# Fitting a minibinder to a DNA repair methyltransferase

A surface that mixes long, positively charged arginines with small alanines and polar loops poses an awkward chemical problem. A binder has to cover the nonpolar patches without leaving charged groups stranded away from water. This site belonged to methylated-DNA--[protein]-cysteine S-methyltransferase from Spiribacter salinus, and the binder was a 94-residue miniprotein. All structures and shifts in binding were computed, not measured.

Target sequence: MPHIRIVDTPVSGSSERIQRDWQGPGGWMQLEGSPTALYRAHFSDRGPTPYSPAEPVPSPWHQADGWLDIALQGTALQRAVWQALTHIPFGSTISYSALARWVGRPTAVRAVASAVAANPLPVLLPCHRVIRHNGALGHYIAGTAVKRQLLECEHASDSEAS

Starting binder: SNEALMQALMNILAPYEGFKGVEPSDFLNPEQLLNFLLGKYDDDDDDDDDDDFAGFRFTYHPEDGTVDVEAVDEEKANPETAKQVQAVLRALLQ

Here is the predicted structure of the unmutated complex.
């Protein structure tokens, strides 16, 4: 995974928008951003593919320093949740309540779950790694089958790499 | 105004368990608040939070853009409060 940095977008209005296809680990995605930062990603209509390690994020966002800048607009809670997602290790999961405690909002678990669901960059911000405390997967923007595939393949890959 | 209506709704619902720790600034707009109330989110505790929200059930009708609010567990949710919440939500969604 590239090192991900969530930055405050300089709101320059209608600056150039760039769209690129990207082969993510669970399928093709369309990426959108400015010349310097990603704004959003969504699964393309090509459908899911067999799991594979993600290809490098394409130009102009593939940077030699290994950082990927992501510029997102959101509430303070949303930004805190999205930042915390970047710290969930590959092959690991966290519960919604543990995430709420982690971001300093232990009593607002439903609001944290709402922020997880509002993630504009699935896969890159790994919301699929947030599950219920009882181990149930819960909802996912690309459906439960895609979430299960990502988690099972990440876990198998992490065990092999260890 | 939408800000005043959102604040009124949050004040009405503040005593209820599902709103514990929730602040008006947690939502950018009325649509986010509606989606939160519709209970389409997961949490750790159980599936009951998805079916009713603190004893209230929120139903959105996309065919005419209206929302219904029911008190489905009167030990948790006051039916008069459900009517108030429904009225505020309908005003907010116009």
């Amino acid at each position: 995974m590239p090192h991900i940095r969530i930055v405050d977008t300089p709101v320059s209005g209608s600056s150039e928008r760039i769209q690129r296809d990207w082969q993510g680990p669970g399928g093709w995605m369309q990426l959108e951003g400015s010349p310097t930062a990603l704004y959003r990603a969504h699964f393309s209509d090509r459908g899911p593919t067999p799991y594979s390690p993600a290809e490098p994020v394409p130009s102009p966002w593939h940077q030699a320093d290994g950082w990927l800048d992501i510029a997102l607009q959101g509430t303070a809670l949303q930004r805190a949740v999205w930042q915390a997602l970047t710290h969930i290790p590959f092959g690991s999961t966290i519960s919604y309540s543990a995430l709420a405690r982690w971001v300093g909002r232990p009593t607002a678990v439903r609001a944290v779950a709402s922020a997880v669901a509002a993630n504009p960059l699935p896969v890159l911000l790994p919301c699929h790694r947030v599950i219920r405390h009882n181990g149930a997967l819960g909802h996912y923007i690309a459906g439960t089958a895609v979430k299960r595939q990502l988690l099972e393949c990440e876990h198998a890959s992490d065990s092999e790499a260890s | 105004s939408n800000e005043a209506l959102m604040q009124a709704l949050m004040n009405i619902l503040a005593p209820y368990e599902g709103f514990k720790g929730v602040e008006p600034s947690d939502f950018l707009n009325p649509e986010q608040l509606l989606n939160f109330l519709l209970g389409k989110y997961d949490d750790d505790d159980d599936d009951d939070d998805d079916d009713d929200f603190a004893g209230f059930r929120f139903t959105y009708h996309p065919e005419d853009g209206t929302v219904d609010v029911e008190a489905v567990d009167e030990e948790k949710a006051n039916p008069e409060t459900a009517k108030q919440v429904q009225a505020v939500l309908r005003a907010l969604l116009q």

Each candidate was compared with the parent, the best design up to that point.

## Candidate 1

With E to V at position 23, Q to R at 32, K to V at 40 and D to E at 44, binding was predicted to weaken. The first three residues had only grazed the target, but D44 had hydrogen-bonded to its S95, Y96, S97 and H133. A longer acid may have fitted that network poorly, though no reliable pose emerged to show it.

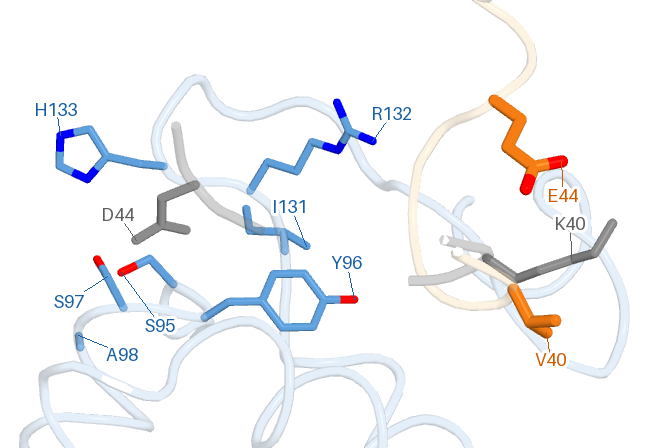
D to E at 44 and K to V at 40, overlaid on the parent's pose near target S95, Y96, S97 and H133, with old side chains gray, new ones orange and target residues blue. Here and below, any dashes link polar atoms that lie close in one sampled model; a bond that most other predictions lack is treated as absent in the text.

## Candidate 2

The variant with K to T at position 20 and V to Y at 22 engaged the target less strongly than the parent in the prediction. K20 had rested on the target's T107, while V22 brushed R105 and A111. Tyrosine might have crowded this spot, but the variant's placement was uncertain.

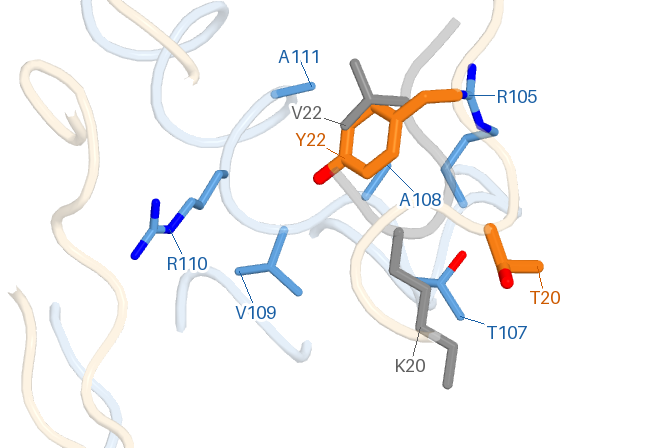
V to Y at 22 and K to T at 20, near target R105, T107 and A111.

## Candidate 3

My read on F to S at position 27 was a probable loss in predicted affinity. F27 had scarcely reached the target's T75, so contacts did not explain why no dependable pose remained. The ring may have supported the binder's own loop.

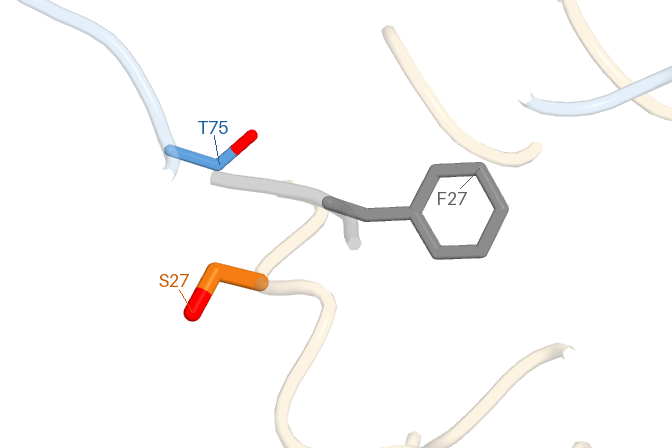
F to S at 27, overlaid on the parent's pose beside target T75.

## Candidate 4

Within the binder, G to D at position 21 and F to Y at 53 increased predicted affinity. D21 kept the backbone hydrogen bond to the target's R105 and added packing and a hydrogen bond with T107, whose hydroxyl suits an aspartate. Y53 leaned on target R110 as F53 had. The new contacts pointed to D21, although it was never tested alone. This pair became the parent.

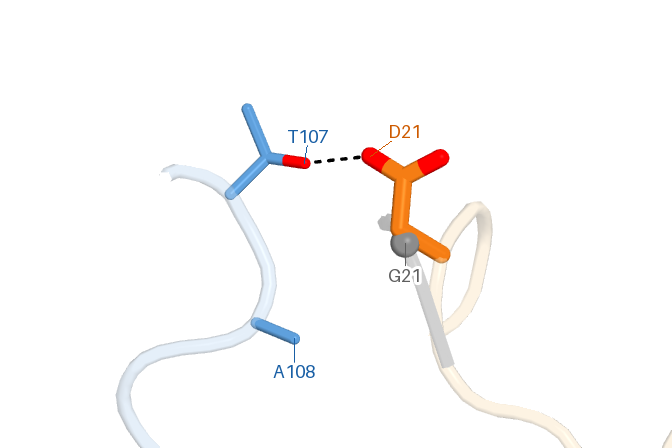
G to D at 21, beside target T107 and A108.

## Candidate 5

With D to E at position 26, Q to L at 32, F to M at 36 and D to E at 52, the target was expected to be held far more weakly. D26 had formed a salt bridge with the target's R105, Q32 had hydrogen-bonded to Q78, and F36 had covered R110 and A111. Leucine could not supply that hydrogen bond, but without a credible pose the cause stayed open.

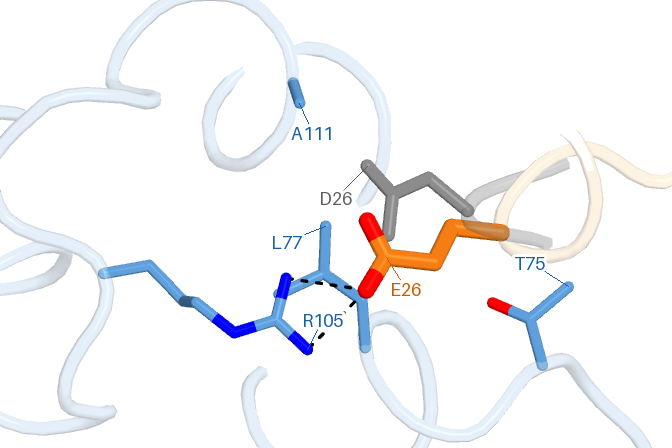
D to E at 26, near target T75, L77, R105 and A111.

## Candidate 6

F to L at position 27, Y to E at 41, D to S at 43 and D to L at 47 made a much poorer predicted binder, with no trustworthy pose. Y41 had lain against the target's A117 and H139, and D43 had paired with R132. Putting charge beside an alanine while removing a salt bridge was plausibly costly.

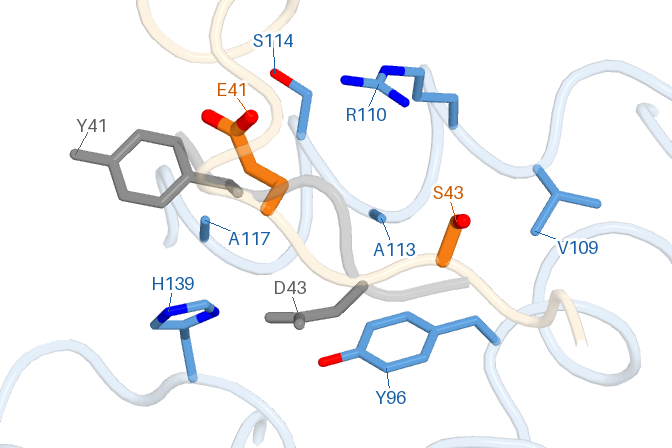
D to S at 43 and Y to E at 41, near target Y96, A117 and H139.

## Candidate 7

When F to L at position 27, L to M at 28, D to T at 42 and D to E at 44 were introduced, modelled binding weakened sharply. L28 had sat against the target's T75, and both aspartates had formed salt bridges with R110. The variant could not be placed reliably, leaving either region a possible cause.

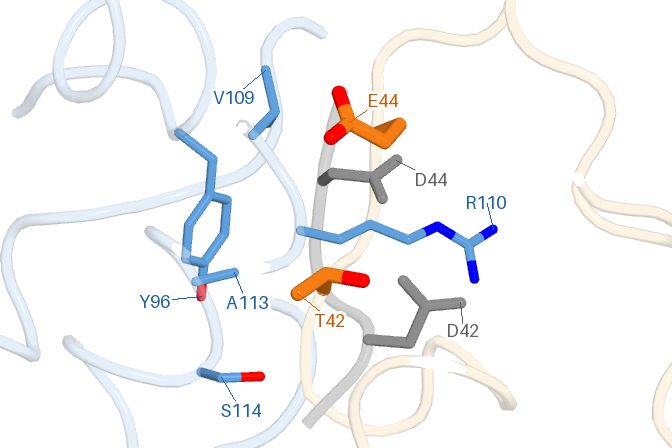
D to E at 44 and D to T at 42, near target V109 and R110.

## Candidate 8

The variant with Y to Q at position 41 and D to Y at 42 was predicted to engage the target about as strongly as the parent, which stayed in place. Q41 made no lasting contact, and Y42 swapped the salt bridge to target R110 for a glancing touch on H139. Neither old side chain seemed indispensable.

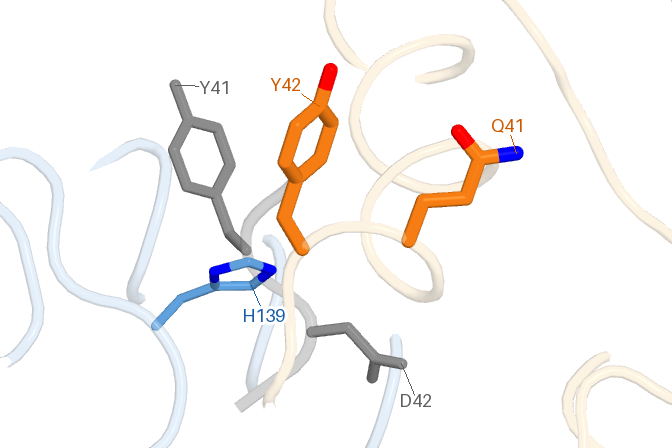
D to Y at 42 and Y to Q at 41 near target H139, with the old binder overlaid on the new pose.

## Candidate 9

For L to H at position 28, the prediction pointed to a likely loss in affinity. Leucine had packed against the target's T75, whereas histidine only skimmed G74, T75 and Q78. The flat, polar ring was probably a poorer partner for threonine's methyl group.

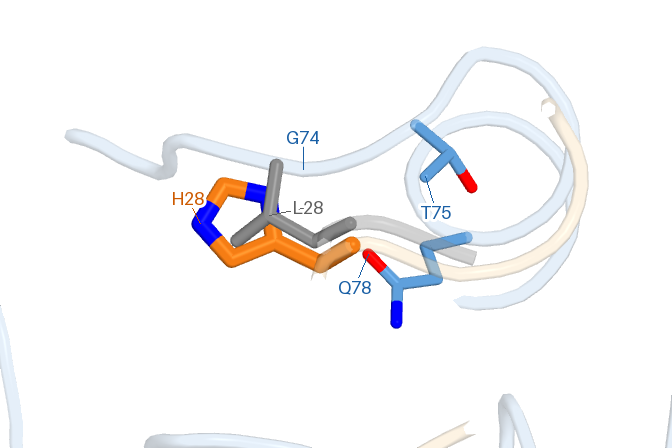
L to H at 28, beside target G74, T75 and Q78.

## Candidate 10

Together, F to A at position 36, D to W at 44, D to V at 45 and Y to N at 53 decreased computed affinity. W44 reached the target's Y96, V116 and A117 but gave up the R110 salt bridge, and V45 lost hydrogen bonds to S97 and H133. A36 and N53 traded packing on target R110 for hydrogen bonds. The new contacts apparently did not repay the losses.

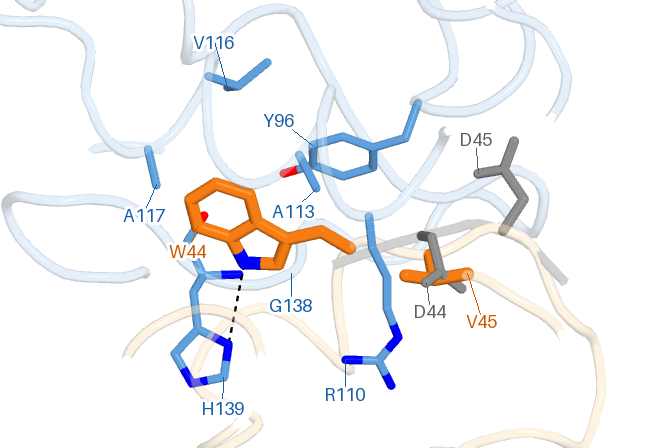
D to W at 44 and D to V at 45, near target Y96, R110, V116 and A117.

## Candidate 11

Adopting F to N at position 36, D to N at 43 and 45, and D to E at 49 loosened the predicted hold on the target. N36 gained a hydrogen bond to the target's S114, but N43 and N45 kept only faint contacts around R132. Neutral amides cannot form salt bridges, which may have mattered at 43. Position 49 stayed uninvolved.

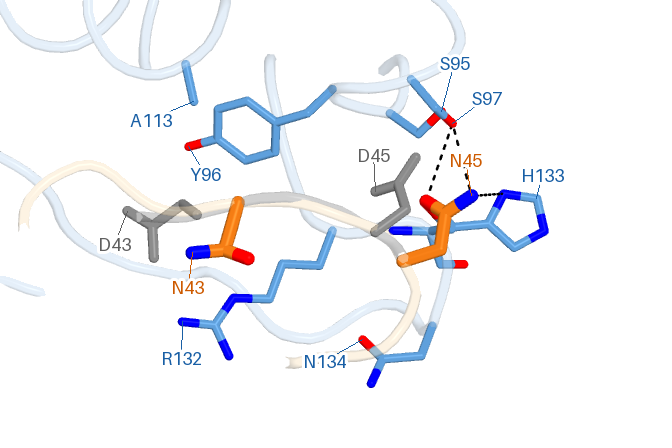
D to N at 45 and 43, near target Y96, S97, R132 and H133.

## Candidate 12

D to G at position 42, D to E at 46 and 48, and Q to E at 86 gave a binder likely on par with the parent in the prediction, and were not kept. The last three positions had no stable target contact before or after. G42 lost the salt bridge to target R110, again suggesting that it was dispensable.

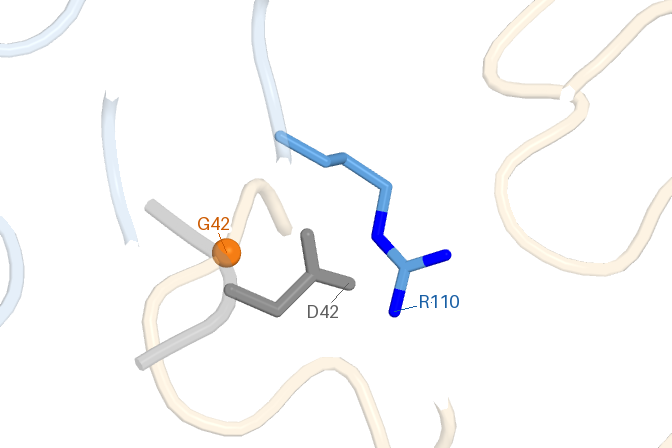
D to G at 42, beside target R110.

## Candidate 13

With D to E at position 21, V to M at 22, L to A at 28 and D to E at 44, binding was predicted to fall steeply. The old residues had met the target's T107, A111, T75 and R110, respectively. Resizing all four may have spoiled the fit, but no convincing pose remained to separate their effects.

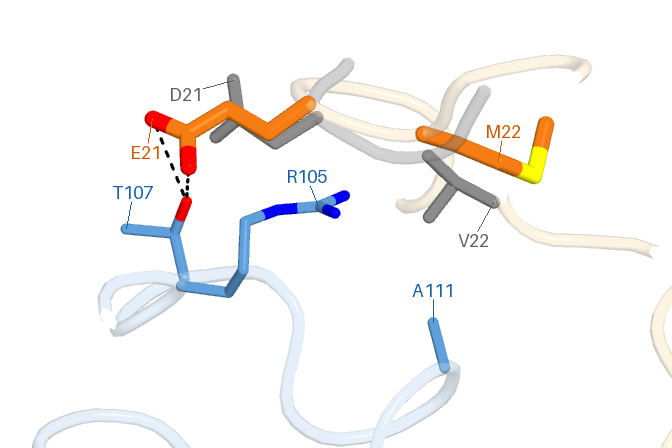
D to E at 21 and V to M at 22, near target R105, T107 and A111.

## Candidate 14

The variant with F to V at position 36, D to A at 45, D to S at 51 and Y to E at 53 engaged the target more strongly in the model, and became the parent. The pose shifted. A45 left the polar contacts with the target's S97 and H133 and settled on V109, a natural partner for a methyl group. V36 still met target R110, S51 brushed it and E53 let go. Elsewhere, binder G18 gained a backbone hydrogen bond to R110. No single change could take the credit.

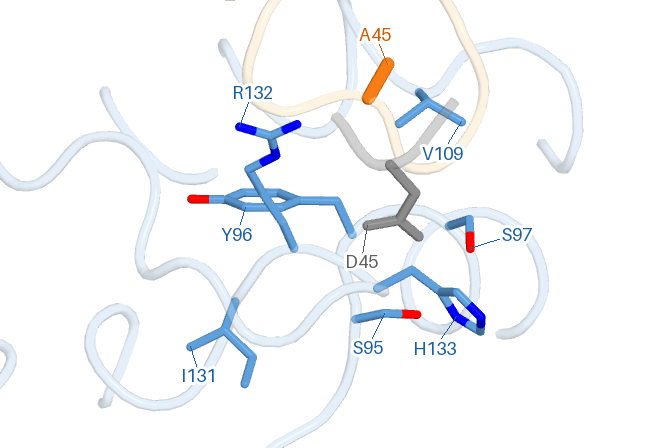
D to A at 45, near target S97, V109 and H133.

## Candidate 15

I read L to N at position 28 with D to G at 42 as a large probable loss in predicted affinity, and no firm pose survived. L28 had lightly touched the target's loop around T75, while D42 paired with R110. G42 had been tolerated in an earlier parent, so suspicion fell on losing the nonpolar leucine.

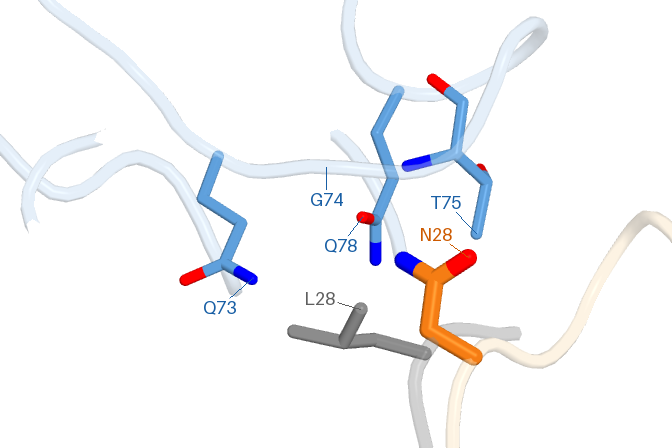
L to N at 28, overlaid on the parent's pose near target Q73, G74, T75 and Q78.

## Candidate 16

Within the binder, G to Q at position 18 increased predicted affinity and was kept. The backbone hydrogen bond to the target's R110 persisted. Binder A45 gained packing on R110, while D46 lost a hydrogen bond to target S97. Glutamine added no evident contact of its own, though it may have steadied the loop.

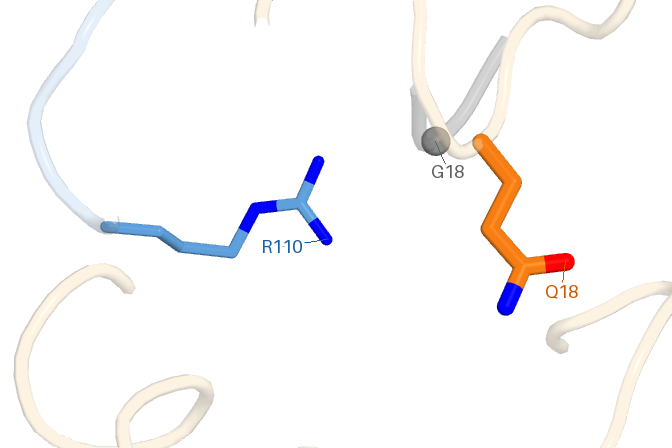
G to Q at 18, beside target R110.

## What the target wanted

The best design was candidate 16, predicted to bind far better than the start and modelled with a confident interface. It carried Q18, D21, V36, A45, S51 and E53.

Final binder: SNEALMQALMNILAPYEQFKDVEPSDFLNPEQLLNVLLGKYDDDADDDDDSDEAGFRFTYHPEDGTVDVEAVDEEKANPETAKQVQAVLRALLQ

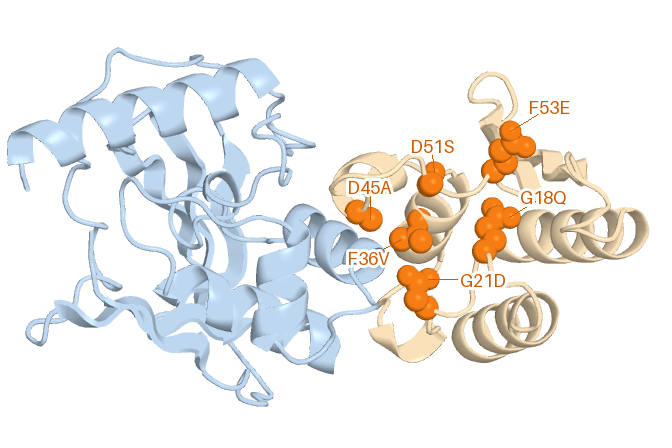
The final complex, with the target pale blue, the binder pale orange and side chains that differ from the start as orange spheres.

The predictions favored surrounding the target's R110 with a backbone hydrogen bond from binder position 18, preferably glutamine, and compact nonpolar side chains at 36 and 45. They also favored short acids at 21, against target T107, and at 26, paired with R105. Binder Q32 hydrogen-bonded to target Q78, Y41 covered A113, S114 and A117, and D43 and D44 met R132, Y96 and H139, although none of these was tested alone.

The clearest things to avoid were polar replacements for binder F27 and L28, each of which lowered predicted binding by itself. Lengthening the acid at 21, 26 or 44 appeared only in poorer candidates, always alongside other changes. Extra negative charge was not automatically useful on this arginine-rich surface: the acid at 42 could be spared, and the favored design had given up those at 45 and 51.